An arginine on one of the target's helices stands out at this site: it sits beside a hydrophobic patch, and the starting binder meets it with both acidic and aromatic side chains. The target is an ADF-H domain-containing protein from Spiruromorpha, and the binder is a 74-residue minibinder with three helices.

Target sequence: MLIKGLFLPIFDWTVHGAVEMGTLKICAVPADVKDELERFRFSRKRSTNALILKIDPVKQLIVLDRKLENCDPSVISDELPVQQPRYIVISYERVHDDGRLSYPLCLILYSPPGCCPQLRVMYAGSRNNLAKECQLNKNLEIREADELTKELLESKL

Starting binder: DDDDDDEEAINILKFLYFIVYRQFKENGNVNKEDVEEVFESIKEEFKDDPNAELVEKIIDEMMEFIDEIEALRR

Co-folded model of the target and the binder:
Amino acid sequence: MLIKGLFLPIFDWTVHGAVEMGTLKICAVPADVKDELERFRFSRKRSTNALILKIDPVKQLIVLDRKLENCDPSVISDELPVQQPRYIVISYERVHDDGRLSYPLCLILYSPPGCCPQLRVMYAGSRNNLAKECQLNKNLEIREADELTKELLESKL
Amino acid sequence: DDDDDDEEAINILKFLYFIVYRQFKENGNVNKEDVEEVFESIKEEFKDDPNAELVEKIIDEMMEFIDEIEALRR
């Protein structure tokens, strides 16, 4: 019972009584980022666009790192740091076989395995709440920046 | 070398403990279903790591502990 030895101080939780339960959130999405995500989601730009988000681990907040407009997936991939995780919110311009255009939205977790385990936990644990805030139903995960390709996006979107 | 996996797992455990404790302090409770959702995402993140089984064990023991805390509050 390795965990129970570490959690003995937590027994003080039983002294405070019951309070209404909130959603477990590792990192919050601040209002300015929520506003940016809403503007991004309702944008009508006819191009591939992306927001790159990062976690500030000291403040435990999701913050905007970069905006990319009219970009290839390879440009987005080149902006990803080698050993730091990121979230990517992408509106991908897809040209279908019949010439029809669509702009599917997706949240991508870039989580390279060589980065700090605490960061990996923070990004993995905050992903679903961020997806809810983005009102996105497509969720992808990549381990290496070069996995972010047109082929990947067209196969999953 | 091989002992680095144990230290890493202990650090993950301490971080999970801090997250649960902070949520309890801020919200006065910890919803088990929300914790399960977060913890499943973390298991998935580490599924291909050499220490995946240890991470799963740590998370399962944490869930057991949360169940015990809920029982004590009743």

Nothing here is measured in a lab: every structure and every effect is computed. Each design makes one or two swaps in the parent, the best binder so far, which at first is the starting sequence.

Q: How would you describe the impact of p.Asp49Gly on predicted binding?

A: Negative, most likely. Asp49, in a binder loop, forms a salt bridge with that arginine, the target's Arg120. Glycine makes no lasting contact, and the binder shifts, its Phe15 leaving target Met122 for Leu24, Lys25 and Gly125. The lost charge pair is a plausible cause, though glycine may also loosen the loop. The parent keeps Asp49.

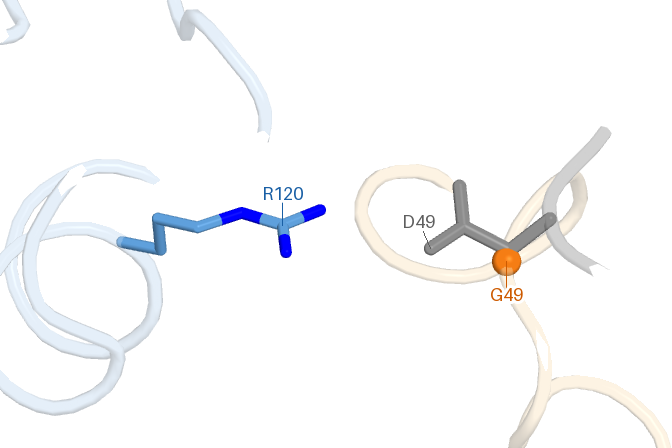
The p.Asp49Gly swap near target Arg120, with the old side chain gray, the new one orange and target residues blue. Each close-up shows one of several predicted models, with close polar atoms joined by dashes; some don't hold up in repeat predictions, and the text doesn't count them.

Q: Suppose the parent acquires p.Phe15Leu and p.Gln23Glu. Which way does modelled binding move?

A: Probably nowhere. Both sit in the binder's first helix. Leu15 keeps phenylalanine's contacts with target Val121 and Met122 and adds Leu24. Glu23 gives up glutamine's packing on target Leu24 and Lys25 and its hydrogen bond to the Lys25 backbone, and the pose shifts. The swaps could be harmless or could cancel out. Neither is kept.

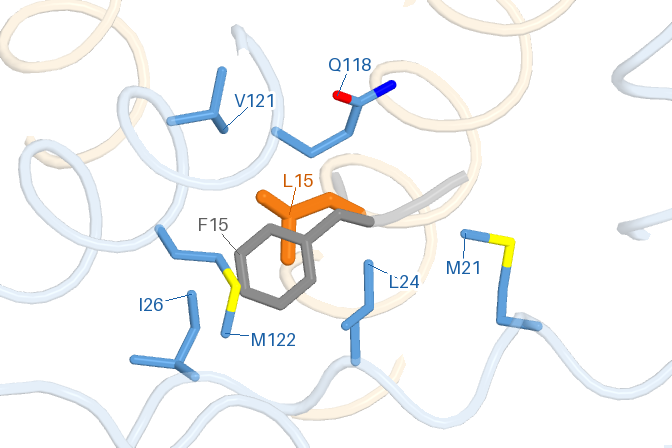
The p.Phe15Leu swap near target Leu24, Val121 and Met122, with the old binder laid onto the new pose.

Q: What happens to predicted affinity with p.Lys32Ile and p.Ser41Tyr?

A: It falls sharply. In the parent's second helix, Lys32 has no regular partner on the target, while Ser41 hydrogen-bonds to target Asn128. The variant cannot be placed reliably, so there are no new contacts to read. A bulky ring may not fit where serine sits, but the isoleucine could share the blame. Both swaps are dropped.

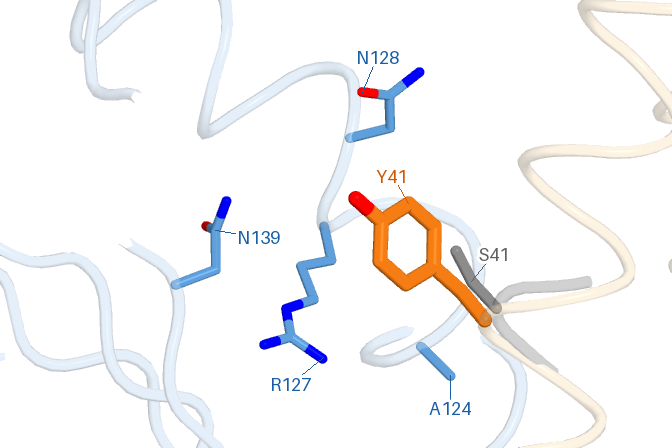
The p.Ser41Tyr swap near target Ala124, Arg127, Asn128 and Asn139.

Q: Is the p.Met62Phe variant predicted to be a poorer binder than the parent?

A: No, an equivalent one. Met62, in the binder's third helix, rests against target Phe7, and phenylalanine does the same. Elsewhere, binder Tyr21 loses touch with target Trp13. Either hydrophobic side chain seems to serve, and methionine stays.

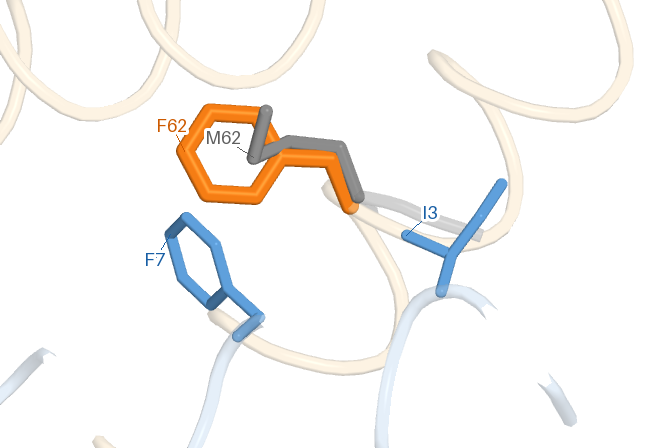
The p.Met62Phe swap beside target Ile3 and Phe7.

Q: After p.Gln23Glu and p.Glu61Met, is the binder expected to attach better?

A: No, about as before. Glu23 still lies against target Leu24 but loses Lys25, hydrogen bond included. In the third helix, Glu61 packs against target Ile3 and hydrogen-bonds to its backbone, whereas methionine finds no lasting partner. These polar links appear dispensable in this parent, which remains unchanged.

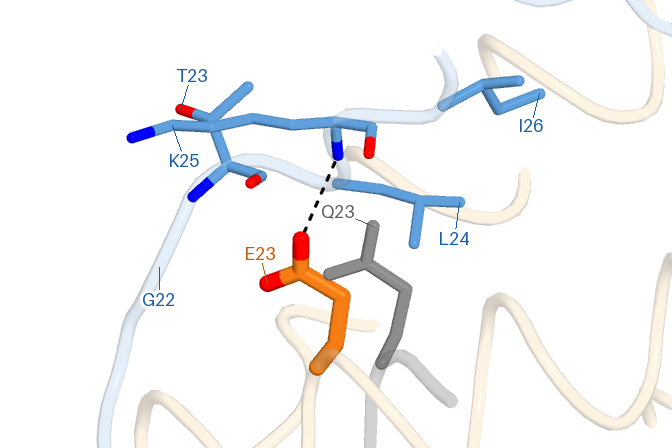
The p.Gln23Glu swap beside target residues Gly22 to Ile26.

Q: What impact does p.Val35Ile have on computed binding?

A: A negligible one, most likely. Val35, in the binder's second helix, touches target Leu24. The slightly larger isoleucine does not hold that contact, and the pose shifts. A bigger side chain need not pack more, and this contact seems to matter little. Valine stays.

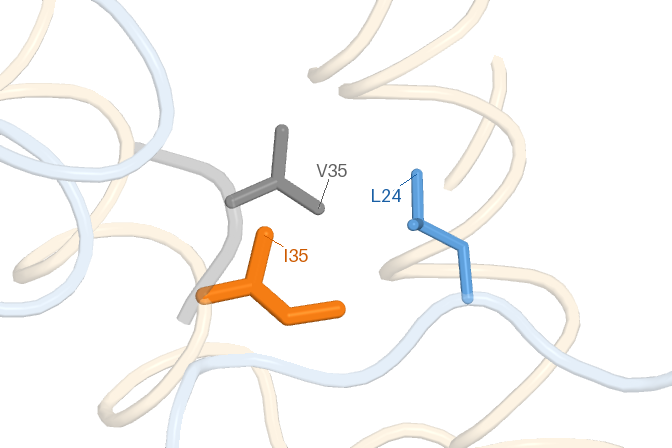
The p.Val35Ile swap near target Leu24.

Q: If the parent acquires p.Ile42Arg and p.Glu44Lys, which way does predicted binding move?

A: Steeply downward. In the second helix, Ile42 sits against target Val121 and Gly125, while Glu44 only grazes target Glu141 and Arg143. No dependable pose emerges for the variant. Arginine would bring a long, charged side chain onto a hydrophobic patch near target Arg120, a likely penalty, although its effect cannot be separated from the lysine's. Neither is carried forward.

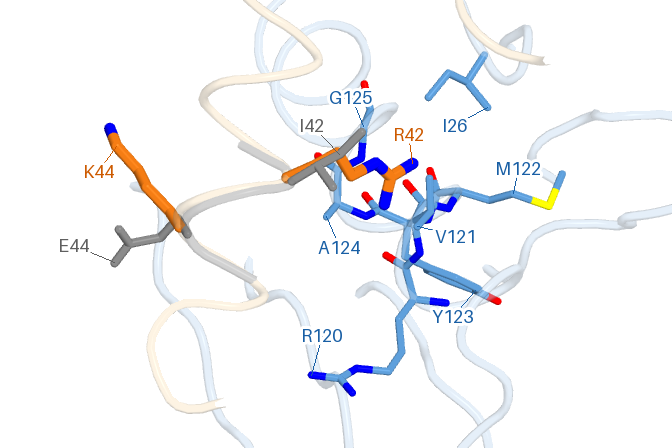
The p.Ile42Arg and p.Glu44Lys variant laid onto the earlier pose, near target Ile26 and Arg120 to Gly125.

Q: How does predicted affinity change with p.Phe24Asp?

A: It holds steady. Binder Phe24, in the first helix, leans on target Trp13, which aspartate hardly reaches. Binder Tyr17 picks up a contact with that tryptophan, perhaps compensating, while Met62 and Phe65 lose target Phe7. The ring at position 24 seems optional here, but the parent retains it.

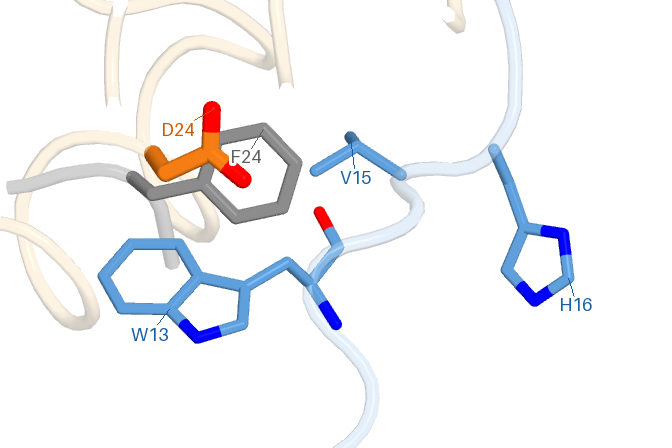
The p.Phe24Asp swap near target Trp13, Val15 and His16.

Q: Do p.Phe15Tyr and p.Glu37Asn make a poorer binder in the prediction?

A: No, a comparable one. Tyr15 keeps target Val121 and Met122 and also reaches Leu24 and Gly125. In the second helix, Glu37 hydrogen-bonds to target Asn128 and forms a salt bridge with Lys132; the shorter, neutral asparagine merely brushes Asn128. Extra packing may offset the lost polar contacts, or neither may count for much. The parent stands.

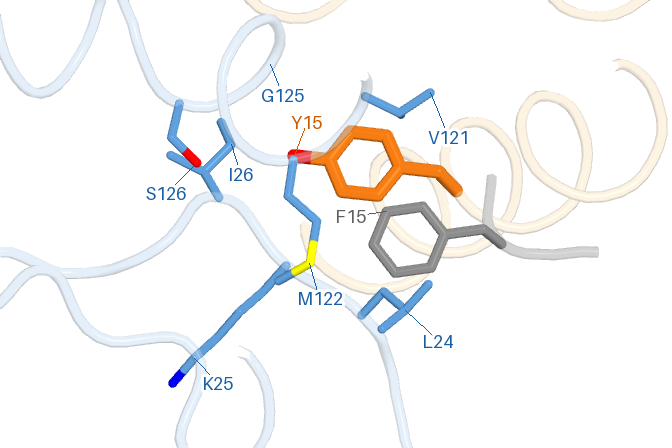
The p.Phe15Tyr swap among target Leu24, Val121, Met122 and Gly125.

Q: Could you say whether the binder is expected to attach better after p.Ile42Pro?

A: No, far less well. Isoleucine's packing against target Val121 and Gly125 gives way to a complex with no reliable pose. Proline lacks the backbone hydrogen a helix needs, so it probably distorts the second helix as well as covering less surface. Together with the arginine design, this suggests that position 42 needs a hydrophobic residue that suits a helix. Ile42 stays.

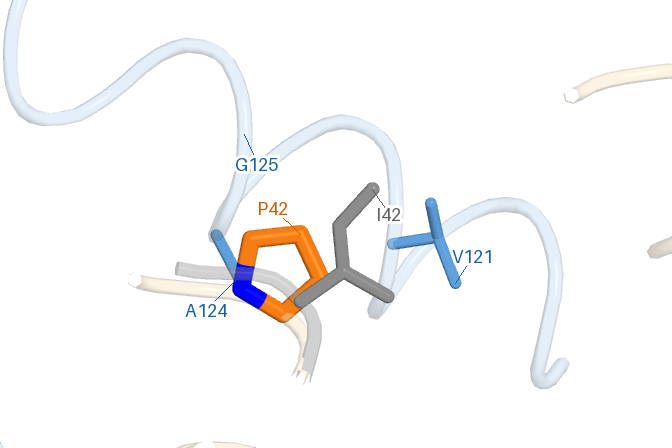
The p.Ile42Pro swap facing target Val121, Ala124 and Gly125.

Q: How would you describe the predicted impact of p.Ile19Val with p.Glu53Gly?

A: Strongly positive, most likely. Val19, in the first helix, contacts target Leu24 and Ile26 just as isoleucine does. Position 53, in the third helix, has no lasting contact before or after. The differences lie elsewhere: binder Lys14 gains target Phe7, and Tyr17 now packs against and hydrogen-bonds to target Trp13, while a few other contacts lapse.

A smaller residue at 19 may let the helix settle differently, or glycine may adjust the binder's shape. The contacts do not decide between them. This design becomes the parent, with both swaps.

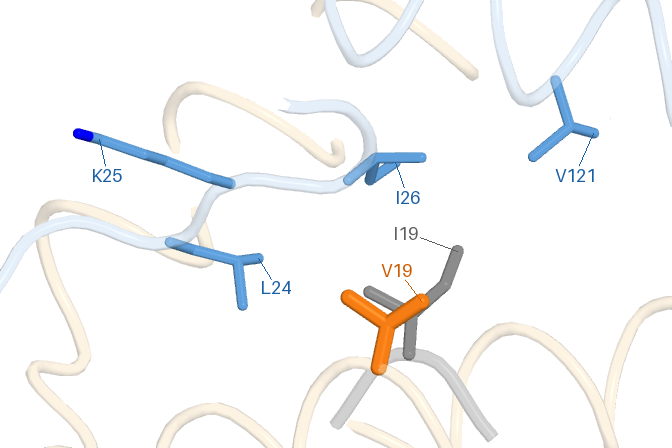
The p.Ile19Val swap near target Leu24, Lys25, Ile26 and Val121.

Q: Suppose this parent acquires p.Asp34Glu. Where does modelled binding go?

A: Far downward, most likely. Asp34, in the second helix, lies against target Thr23. Glutamate has the same charge but loses that contact, and the pose shifts, taking binder Lys14 off target Phe7 and binder Phe15 off Ile26 and Met122. One extra methylene seems enough to unsettle the fit, so aspartate stays.

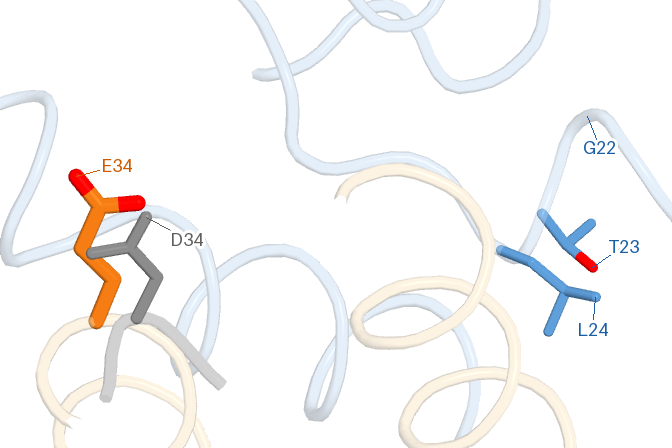
The p.Asp34Glu swap near target Gly22, Thr23 and Leu24.

Q: Describe the change in predicted affinity with p.Asn27Gln.

A: It falls. Asn27, in the first helix, makes a backbone-to-backbone hydrogen bond with target Glu20. With glutamine that bond goes, and the residue touches target Gly22 instead. Binder Phe24 also loses target Thr14, and Ile42 loses Ala124. The longer side chain may disturb how this parent meets the target's loop. The swap is dropped.

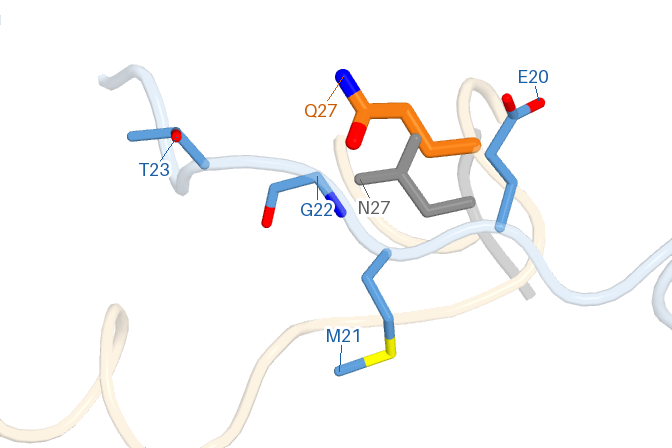
The p.Asn27Gln swap beside target Glu20, Met21, Gly22 and Thr23.

Q: Is the variant with p.Glu8His and p.Tyr17Phe predicted to be a poorer binder?

A: Yes, much poorer. Both swaps are in the first helix. His8 touches target Pro117 as glutamate does. Phe17 keeps target Phe7 and Phe11 but loses both the packing and the hydrogen bond that tyrosine makes with Trp13, and the pose shifts. The missing hydroxyl is the natural suspect, though the change of charge at position 8 may contribute. Neither is kept.

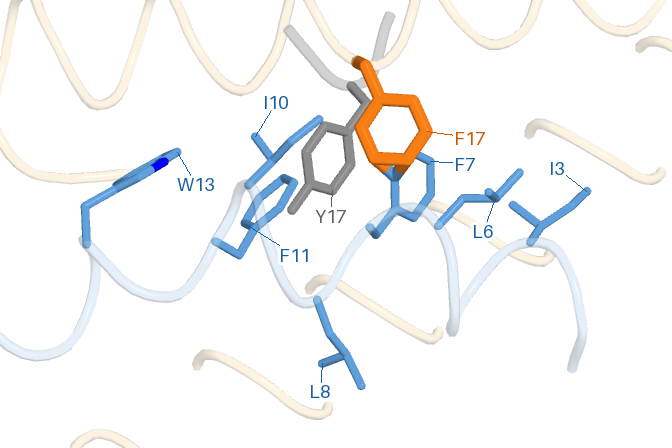
The p.Tyr17Phe swap among target Ile3, Phe7, Phe11 and Trp13.

Q: After p.Phe15Leu alone, is the binder expected to attach better than the parent?

A: Yes, it is predicted to attach better. Phe15 touches target Ile26, Val121 and Met122, and leucine keeps only Met122. Elsewhere, though, binder Ile12 gains target Gln118, Gln23 hydrogen-bonds to the backbone of target Gly22, and Asn27 packs against Glu20. The smaller side chain may let its neighbors sit more comfortably. The same swap made no difference earlier, but it came with p.Gln23Glu and in a different parent. Leu15 is carried forward.

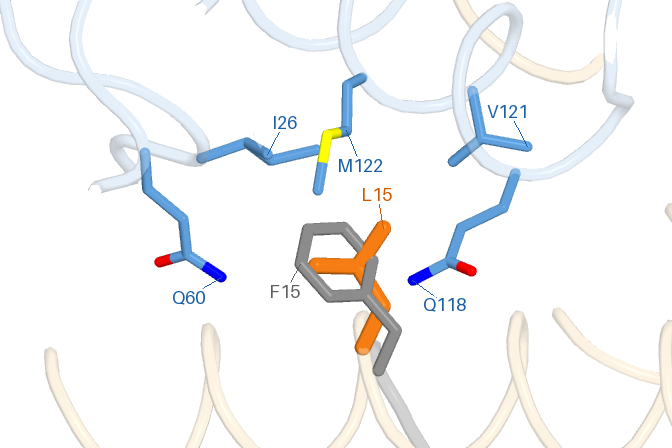
The p.Phe15Leu swap near target Ile26, Gln118, Val121 and Met122.

Q: What is the impact of p.Phe46Pro and p.Asp49Tyr on predicted binding?

A: Strongly negative, most likely. Phe46, in the second helix, covers target Pro117, Arg120 and Val121, and Asp49 pairs with the charge of Arg120. The variant has no trustworthy pose. It removes both the ring and the acid and puts proline in a helix, any of which could hurt. The parent is unchanged.

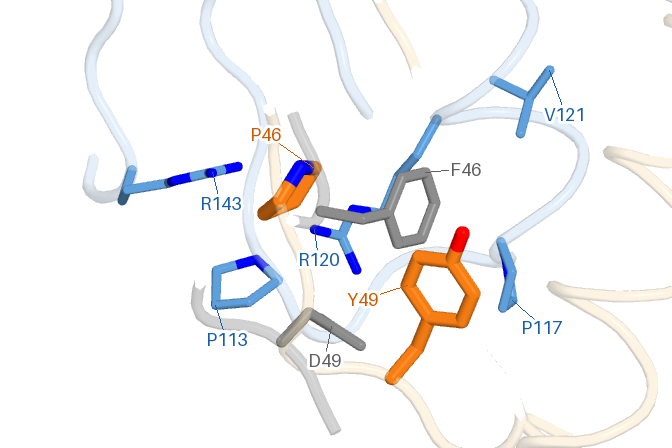
The p.Phe46Pro and p.Asp49Tyr variant laid onto the earlier pose, near target Pro117, Arg120, Val121 and Arg143.

Q: If the parent acquires p.Asn27Gln and p.Ser41Asn, which way does computed binding move?

A: Probably nowhere; it stays flat. Position 27 trades target Glu20 for Met21, and Asn41 preserves serine's hydrogen bond to target Asn128. Glutamine at 27 was costly before, but this parent already lacks the backbone bond to Glu20, so it may have less to lose. Asn41 could also be compensating. Neither swap is adopted.

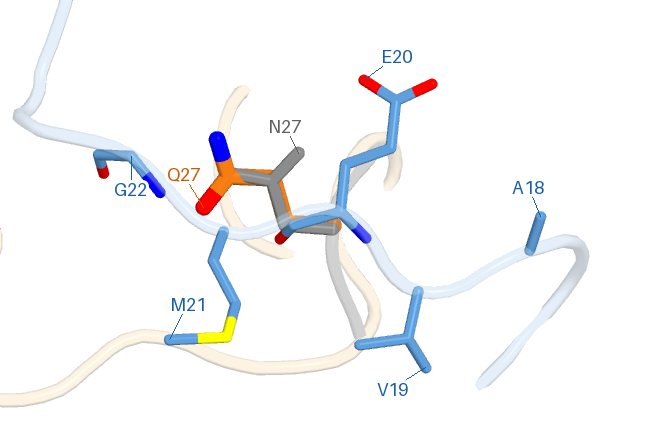
The p.Asn27Gln swap beside target residues Ala18 to Gly22.

The best design overall carries p.Phe15Leu, p.Ile19Val and p.Glu53Gly. It is predicted to bind far better than the start, with a confidently modelled interface.

Final binder: DDDDDDEEAINILKLLYFVVYRQFKENGNVNKEDVEEVFESIKEEFKDDPNAGLVEKIIDEMMEFIDEIEALRR

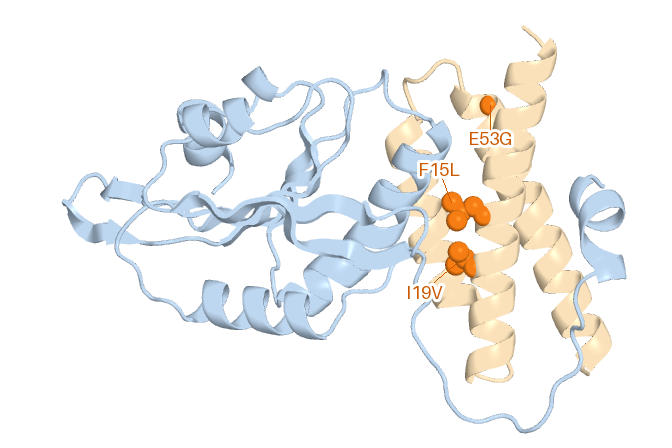
The whole final complex, with the target pale blue, the binder pale orange and side chains that differ from the start as orange spheres.

So what does this target want? Around its Arg120 and Val121, the predictions favor an acid at binder position 49 and hydrophobic side chains at 42 and 46. Binder Glu45 also pairs with target Arg120 and Arg143, and binder Arg22 hydrogen-bonds to target Gln60 and the backbone of Lys25 and Ile26, though neither is tested by a swap.

Along the first helix, the predictions favor moderate hydrophobic size: leucine at 15 against target Met122, and valine at 19 against Leu24 and Ile26, the latter tried only alongside Gly53. Tyrosine at 17 appears to suit target Trp13. In the second helix, they favor a short aspartate at 34 by target Thr23 and a small polar residue at 41 for Asn128. Binder positions 23, 24, 35, 61 and 62 look more forgiving, at least in the starting design.

The predictions argue against proline in the second helix, lengthening Asp34 and removing the acid at 49. Less certainly, since these come in paired swaps, they also disfavor positive charge at 42 and a bulky ring at 41.